# Reshaping a nanobody against RNA-binding protein S4

The surface this nanobody covers on RNA-binding protein S4, from Actinomycetota, spans helix, strand and loop. It is rich in acidic side chains, with leucines, a valine and arginine among them.

Target sequence: MRDIEVGAGGIRLGQLLKLADLVETGGDAKELIADGEVRVNGEVERRRGRQLVRGDVVALGGRRCRVA

Starting nanobody: QVQLQESGGGLVQAGGSLRLSCAASGRTSTIKATGWFRQAPGKEREFVTAITVSDGSANYADSVKGRFTISRDNAKNTAYLQMNSLKPEDTAVYYCAGGYLTRSSDEEDFLYWGQGTQVTVSS

In silico complex, binder last:
């Protein structure tokens, strides 16, 4: 599982997916999140603006990353 | 949701040919690549081939290069796998997969999966 370093202000879910290279574009992130393909801490999240905090685990497909 | 449905599997003698189809339905805009994986009994699932939706470029596992050809009909959201010169070691369940990244052979980058179709190559 990869740790993704973020600044003190945290990061929104759509931004994290792009920062972690889990998606190619912000538009792809928006569609995948809206379609229920992304999980945060094991739960489907449909809001691309979900604010993430350190320790949150984001999953898409077989890939997972953690906010650090 | 995206659904993938394989068809065209079956029994064929060594040296023969089969053509598999993978029809995608639902919200297919997140599919950047369509691929095929296969799993023989007692073995891990392995990459066979994938085609990038946007430009039609394809990549192949070494074991199938020159024998298998992947193609796509964009109007039908359907990918095809033409399998020629089949060998007994090609016997496996073949899975269609839809990936959210281009240019991947890693099954972790494939999000959508069909139920599989059996290909059996007899000697």
């Amino acid at each position: 599982m990869r740790d993704i370093e973020v600044g003190a202000g945290g990061i929104r879910l759509g931004q994290l997916l792009k920062l972690a290279d889990l998606v190619e574009t912000g538009g792809d992130a928006k569609e995948l999140i809206a379609d229920g393909e992304v999980r945060v801490n094991g739960e489907v999240e449909r809001r691309r603006g979900r604010q993430l905090v350190r320790g949150d685990v984001v999953a898409l497909g077989g890939r997972r990353c953690r906010v650090a | 949701q995206v659904q993938l449905q394989e068809s065209g599997g079956g029994l064929v003698q060594a040296g023969g040919s089969l053509r598999l189809s993978c029809a995608a339905s639902g919200r297919t805009s997140t599919i950047k690549a369509t691929g095929w994986f296969r799993q023989a009994p007692g073995k891990e699932r392995e990459f066979v081939t994938a085609i990038t939706v946007s430009d039609g470029s394809a990549n192949y596992a070494d074991s199938v290069k020159g024998r298998f050809t992947i193609s796509r009909d964009n109007a039908k959201n359907t990918a095809y796998l033409q399998m020629n010169s089949l060998k007994p070691e090609d016997t496996a369940v073949y899975y269609c997969a839809g990936g959210y990244l281009t240019r991947s052979s890693d099954e972790e980058d494939f999000l959508y999966w069909g139920q599989g179709t059996q290909v059996t190559v007899s000697s």

Nothing here rests on binding measurements; all structures and outcomes are computed. Residues are numbered sequentially along each chain, without an antibody scheme. Every substitution is made in the binder, and each mutant is built from, and compared with, the running best.

## 1. Asp109Tyr and Phe110Tyr

In the binder's CDR3 loop, Asp109 forms a salt bridge with target Arg63, while Phe110 has no lasting contact. Is binding lost with Asp109Tyr and Phe110Tyr?

No, predicted binding is preserved, and the starting design remains the running best. Tyr109 rests against Arg63, and Tyr110 stays uninvolved. New packing may offset the polar contacts that disappear.

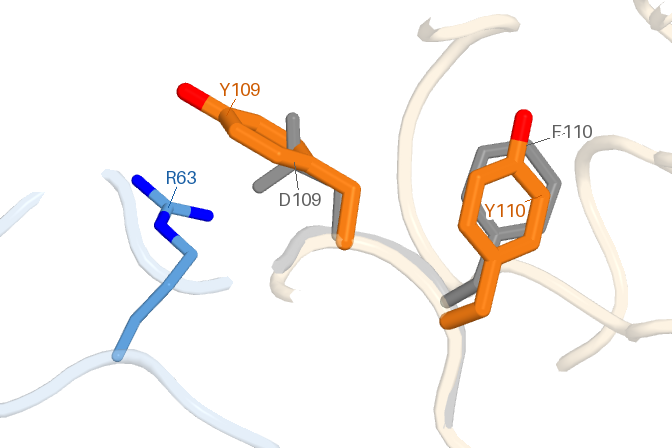
Asp109Tyr and Phe110Tyr with target Arg63; old side chains are gray, new ones orange and target residues blue. These views use one predicted model apiece and draw its polar contacts as dashes; only those that persist from model to model count as bonds in the text.

## 2. Asp109Trp

How does Asp109Trp, replacing that same partner of target Arg63, compare with the running best?

It is predicted to bind more weakly, and no reliable complex emerges. Since tyrosine is tolerated, tryptophan's bulk is a likelier cause than the missing charge alone.

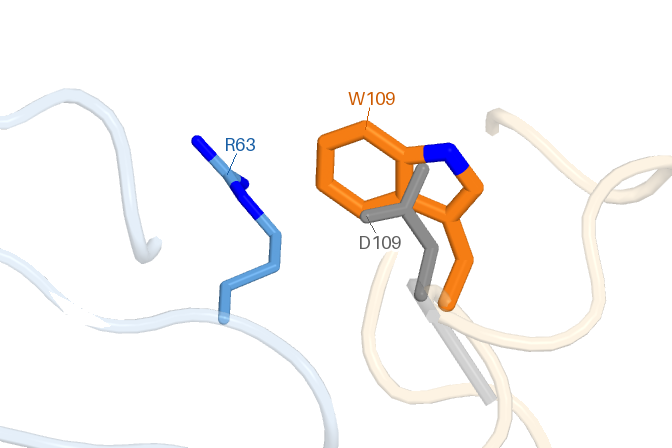
Asp109Trp with target Arg63.

## 3. Arg27Pro

Arg27, in CDR1, lies against target Asp35 and forms a salt bridge with it. Does Arg27Pro make a better binder?

No, a poorer one is predicted, with an uncertain placement on the target. Proline removes a positive charge facing the acidic helix and may also distort the loop.

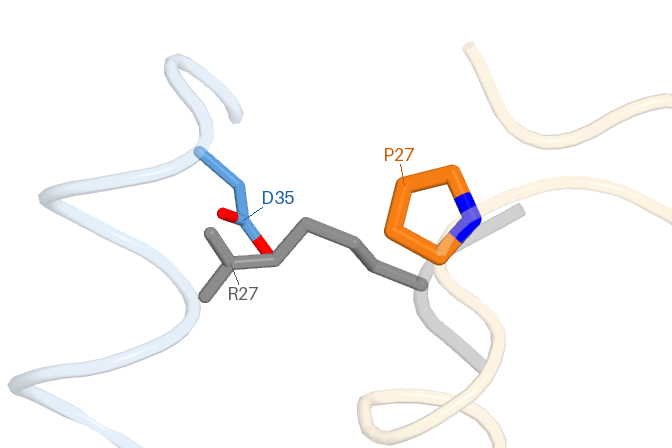
Arg27Pro with target Asp35.

## 4. Asp109Thr and Tyr112Phe

Asp109 pairs with target Arg63, and Tyr112, in CDR3, leans on target Glu37. Do Asp109Thr and Tyr112Phe cost any binding?

No, predicted binding holds, and the running best is unchanged. Phe112 keeps the Glu37 contact, while Thr109 only grazes Arg63. Binder Asp106 and Glu108 lose their bridges to Arg63 too, suggesting that these charge pairs are dispensable here.

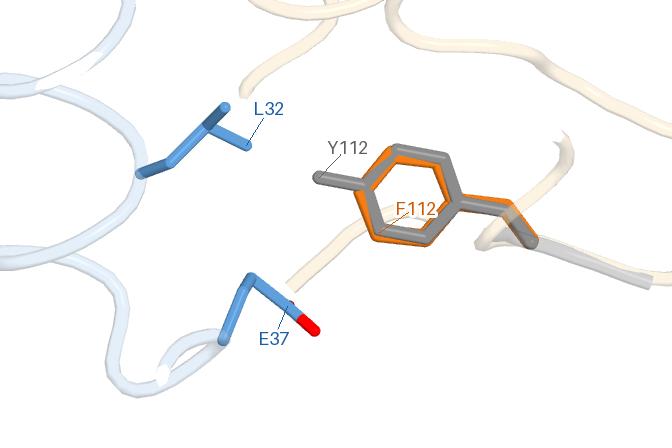
Tyr112Phe with target Leu32 and Glu37.

## 5. Ser29Arg, Thr30Leu and Tyr112Met

In CDR1, Ser29 hydrogen-bonds to target Glu31, and Thr30 sits against target Glu31 and Leu32; Tyr112 meets target Glu37. How does the mutant with Ser29Arg, Thr30Leu and Tyr112Met bind?

It is expected to bind more weakly than the running best. Without a dependable model of the complex, no single substitution can be blamed.

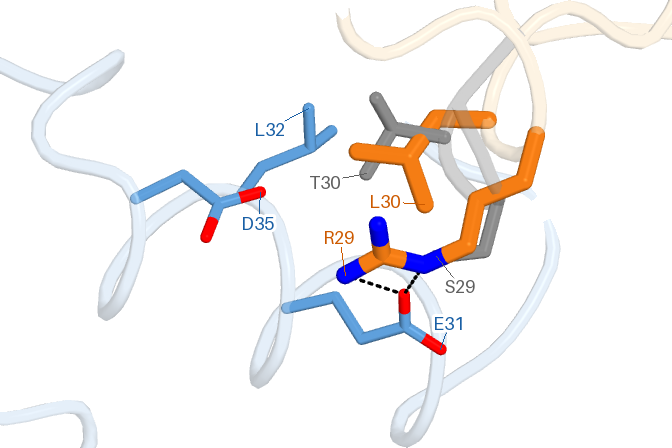
Thr30Leu and Ser29Arg with target Glu31, Leu32 and Asp35.

## 6. Thr30Leu and Thr102Ser

Thr30 touches target Glu31 and Leu32, while Thr102, in CDR3, hydrogen-bonds to target Glu24 through backbone and side chain. Is the version with Thr30Leu and Thr102Ser a better binder?

Yes, it is predicted to be better, and it becomes the running best. Leu30 additionally reaches target Asp35, and Ser102 retains the Glu24 bonds, although binder Ser29 lets go of Glu31. Fuller nonpolar coverage of the helix is a plausible reason, but neither substitution is tested alone.

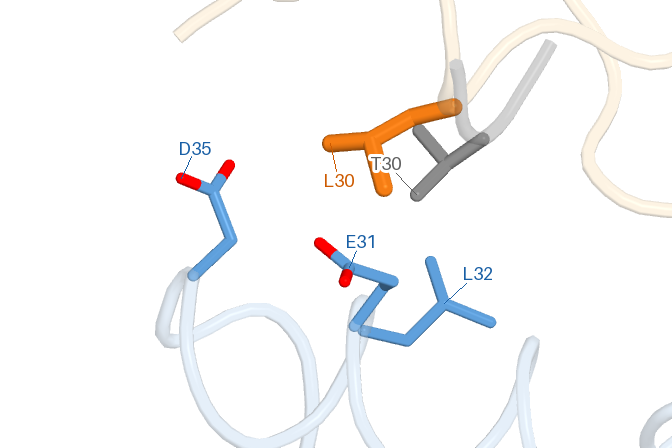
Thr30Leu with target Glu31, Leu32 and Asp35.

## 7. Leu30Ser and Ser102Arg

Leu30 covers target Glu31, Leu32 and Asp35, and Ser102 bonds to target Glu24. Is binding lost with Leu30Ser and Ser102Arg?

Yes, predicted binding declines. Arg102 gains a salt bridge with Glu24, but Ser30 scarcely reaches the helix, and binder Tyr100 loses its hydrogen bond to target Leu60. The new charge pair apparently cannot repay those losses.

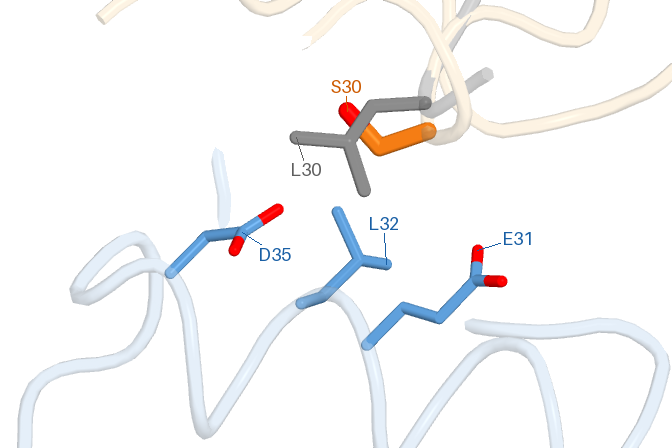
Leu30Ser with target Glu31, Leu32 and Asp35.

## 8. Ser29Arg, Thr34Val and Tyr100Pro

Ser29 and Thr34, in CDR1, now lack stable contacts. Tyr100, in CDR3, lies on target Leu22 and Leu60 and bonds to the latter's backbone. How do Ser29Arg, Thr34Val and Tyr100Pro affect binding?

This mutant is predicted to bind far more tightly and becomes the running best. Arg29 forms a salt bridge with target Glu31, Val34 stays off the interface, and Pro100 only brushes the target. Charge pairing and a stiffer CDR3 could both contribute. With Arg29 and Leu30 now accepted together, Tyr112Met becomes the main suspect in mutant 5.

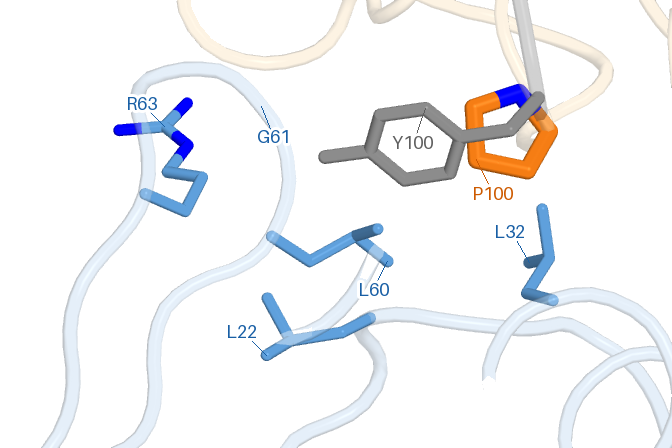
Tyr100Pro with target Leu22, Leu32, Leu60 and nearby residues.

## 9. Leu101Tyr

Leu101, in CDR3, nestles against target Leu22 and Val23. Does Leu101Tyr give a better binder?

No, the prediction is for a poorer one. Tyr101 trades Val23 for target Leu60 and Arg63, bonding to the Leu60 backbone, while binder Ser102 loses its bonds to target Glu24. The larger ring probably pulls this stretch out of position.

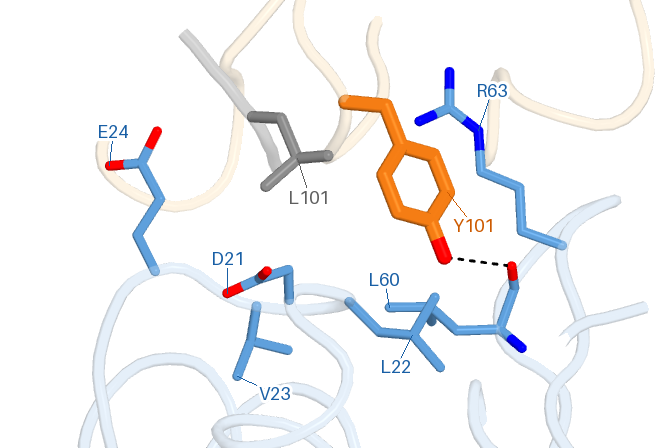
Leu101Tyr with target Leu22, Val23, Glu24, Leu60 and Arg63.

## 10. Pro100Arg and Leu111Trp

Pro100 lightly touches target Leu22, Glu24, Leu32 and Leu60, while Leu111, in CDR3, rests on target Glu37 and Leu60. Is binding lost with Pro100Arg and Leu111Trp?

Yes, predicted binding falls sharply, and no convincing arrangement is found. Two larger side chains may overcrowd the area around Leu60.

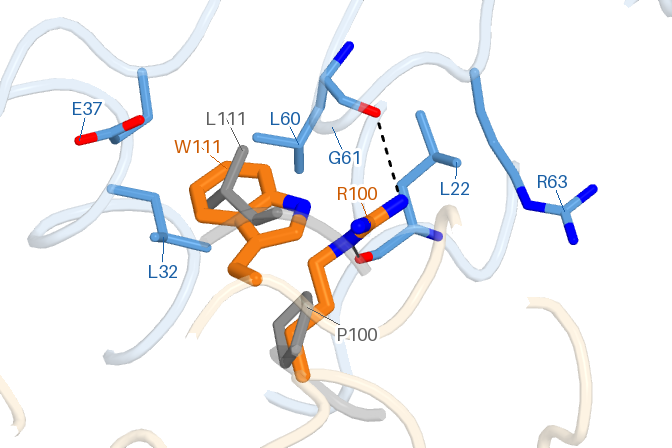
Leu111Trp and Pro100Arg with target Leu22, Leu32, Glu37 and Leu60.

## 11. Asp109Tyr and Leu111His

Asp109 bridges to target Arg63, and Leu111 contacts target Glu37 and Leu60. How does the mutant with Asp109Tyr and Leu111His compare?

Its predicted binding is far weaker, and its placement is unresolved. Tyr109 is tolerated in mutant 1, so suspicion falls on polar histidine beside Leu60, although the background has since changed.

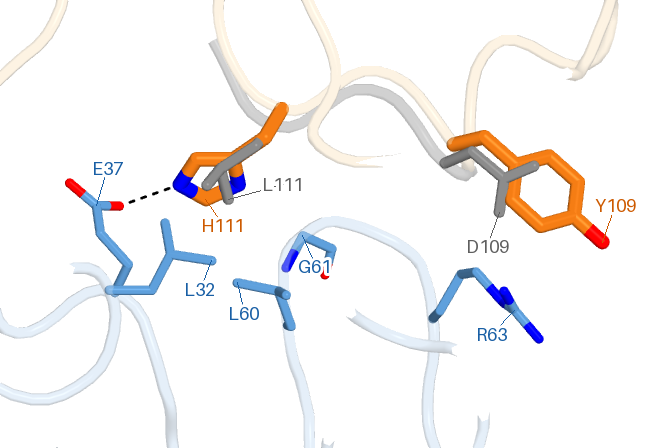
Leu111His and Asp109Tyr with target Glu37, Leu60 and Arg63.

## 12. Glu108Pro

Glu108, in CDR3, lies against target Gly62 and Arg63, with a backbone-to-backbone hydrogen bond to the first and a salt bridge to the second. Is the Glu108Pro version a better binder?

Yes, it is predicted to be better and takes over as the running best. Pro108 gives up the salt bridge but keeps the packing and backbone bond, and CDR1 contacts rearrange. Proline may hold the loop in a suitable shape; one less negative charge may also suit this acidic target.

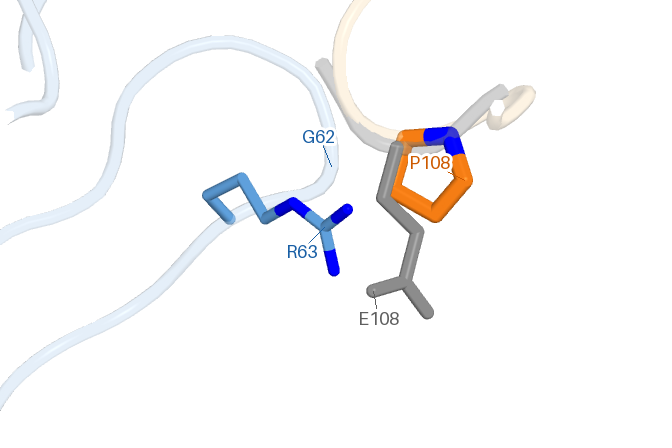
Glu108Pro with target Gly62 and Arg63.

## 13. Arg27Tyr and Pro108Ile

Arg27 now bridges to target Glu31 and Asp35, and Pro108 bonds to the backbone of target Gly62. Do Arg27Tyr and Pro108Ile weaken binding?

Yes, predicted binding drops steeply. Both new residues touch the target, but those salt bridges and the backbone bond vanish, as does binder Arg29's bridge to Glu31. Packing alone seems a poor replacement.

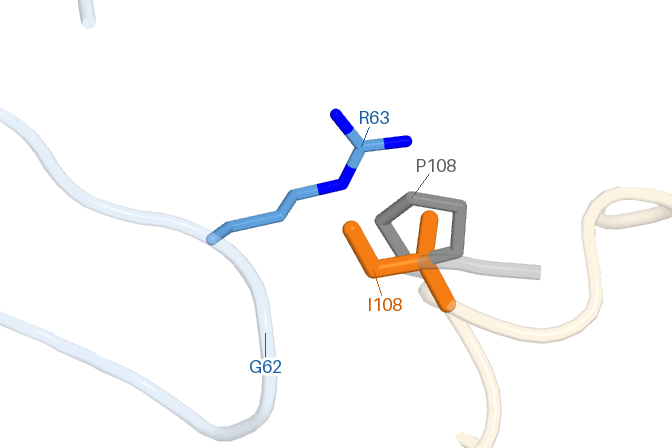
Pro108Ile with target Gly62 and Arg63.

## 14. Pro100Tyr and Ser102Trp

Pro100 skims the target's leucines, and Ser102 hydrogen-bonds to target Glu24. How does binding change with Pro100Tyr and Ser102Trp?

It is predicted to be far weaker. Tyr100 regains its bond to target Leu60, while Trp102 keeps the backbone bond to Glu24 but loses the side-chain one. Losing proline's rigidity, serine's hydroxyl or both may outweigh the added contact.

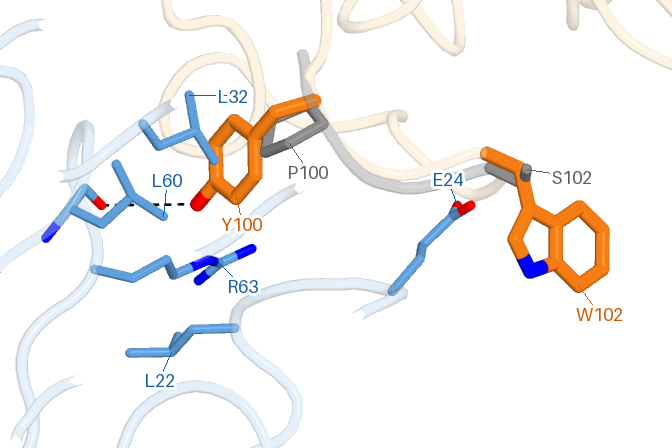
Pro100Tyr and Ser102Trp with target Leu22, Glu24, Leu32 and Leu60.

## 15. Leu30Ile, Leu101Phe and Leu111Trp

Leu30 contacts target Asp28, Glu31 and Leu32; Leu101, target Leu22 and Val23; and Leu111, target Glu37 and Leu60. Do Leu30Ile, Leu101Phe and Leu111Trp make a better binder?

No, a far poorer one is predicted. The binder shifts: Ile30 hardly meets the helix, Phe101 moves to target Leu60 and Arg63, and Trp111 spreads onto target Leu32 and Gly61. Backbone bonds to target Glu24 and Gly62 break, suggesting that the new shapes fit badly together.

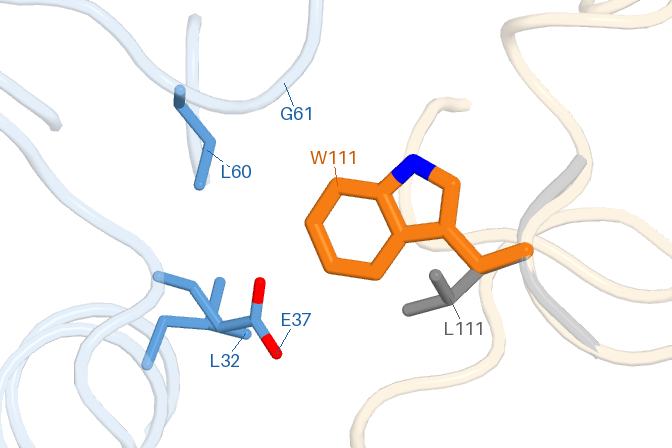
Leu111Trp with target Leu32, Glu37, Leu60 and Gly61, the old binder overlaid on the new pose.

## 16. Leu111Tyr and Tyr112Lys

Leu111 sits on target Glu37 and Leu60, while Tyr112 now only grazes target Leu32 and Glu37. Is binding lost with Leu111Tyr and Tyr112Lys?

No, predicted binding improves, giving a new running best. Tyr111 adds contact with Leu32, Lys112 forms a salt bridge with Glu37, and binder Pro100 settles on Leu60. Broader packing and a matched charge probably help, though their shares are unknown.

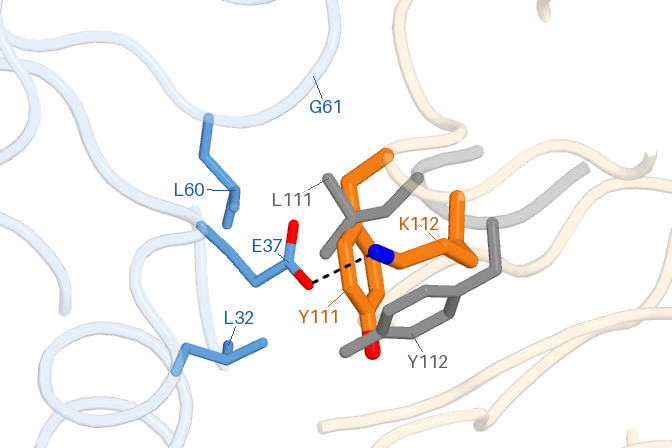
Leu111Tyr and Tyr112Lys with target Leu32, Glu37, Leu60 and Gly61.

## 17. Ser102Asp, Asp109Glu and Tyr111Leu

Ser102 bonds to target Glu24, Asp109 pairs with target Arg63, and Tyr111 spans target Leu32, Glu37 and Leu60. How does the mutant with Ser102Asp, Asp109Glu and Tyr111Leu bind?

It is expected to bind far more weakly. Asp102 puts a negative charge beside Glu24, Glu109 touches Arg63 without a salt bridge, and Leu111 misses Leu32. Repulsion probably compounds the lost contacts.

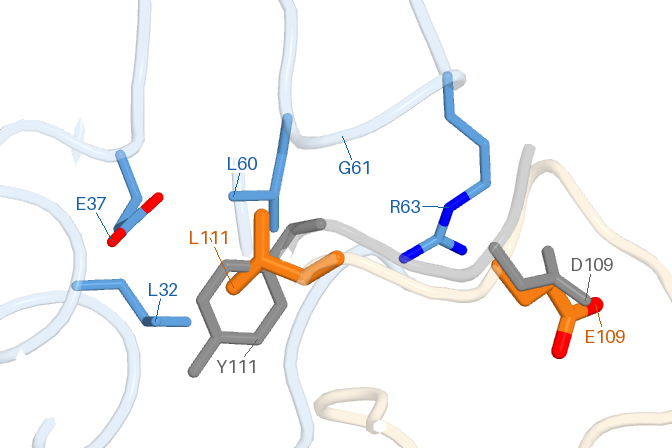
Tyr111Leu and Asp109Glu with target Leu32, Glu37, Leu60 and Arg63.

## 18. Leu30Phe

Leu30 fits against target Asp28, Glu31 and Leu32. Is the Leu30Phe version a better binder?

No, it is predicted to be poorer. Phe30 touches the same residues, but binder Gln1, Arg27 and Pro100 lose packing, so the ring may nudge the interface apart.

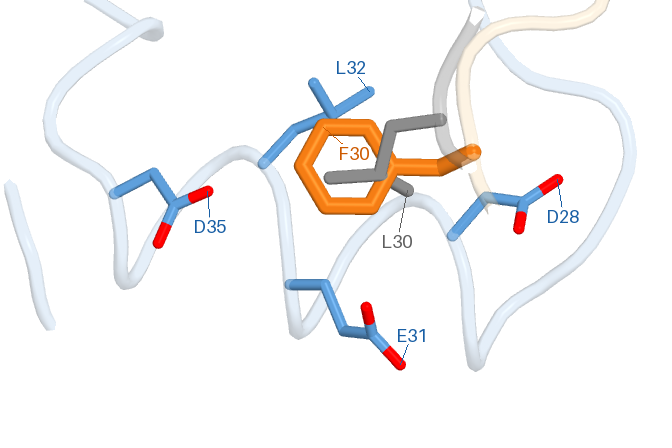
Leu30Phe with target Asp28, Glu31, Leu32 and Asp35.

## What does this target want from a binder?

The best design overall is mutant 16, with a confidently modelled interface and far better predicted binding than the start. It carries Ser29Arg, Thr30Leu, Thr34Val, Tyr100Pro, Thr102Ser, Glu108Pro, Leu111Tyr and Tyr112Lys.

Final nanobody: QVQLQESGGGLVQAGGSLRLSCAASGRTRLIKAVGWFRQAPGKEREFVTAITVSDGSANYADSVKGRFTISRDNAKNTAYLQMNSLKPEDTAVYYCAGGPLSRSSDEPDFYKWGQGTQVTVSS

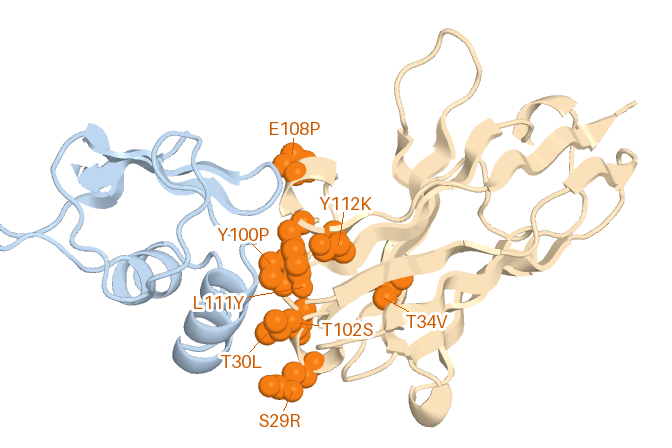
The final complex, with the target pale blue, the binder pale orange and side chains that differ from the start as orange spheres.

The predictions favor positive side chains facing the target's acids: binder Arg27, Arg29 and Lys32 along the helix bearing Asp28, Glu31 and Asp35, and binder Lys112 beside Glu37. They favor closely fitted packing, with leucine at binder position 30 against the helix, leucine at 101 on target Leu22 and Val23, and tyrosine at 111 across target Leu32 and Leu60.

In CDR3, they favor proline at 100 and 108 and a small hydroxyl side chain at 102, preserving backbone bonds to target Glu24 and Gly62. Binder Asp106 and Asp109 pair with target Arg63, though those bridges appear less essential.

The predictions argue against removing Arg27, placing an acid beside target Glu24, and putting aromatic rings at 30 or 101 or tryptophan at 102, 109 or 111. Many of these preferences come from combined substitutions, so the firmest are the isolated ones: Arg27, Leu30, Leu101, Pro108 and the avoidance of Trp109.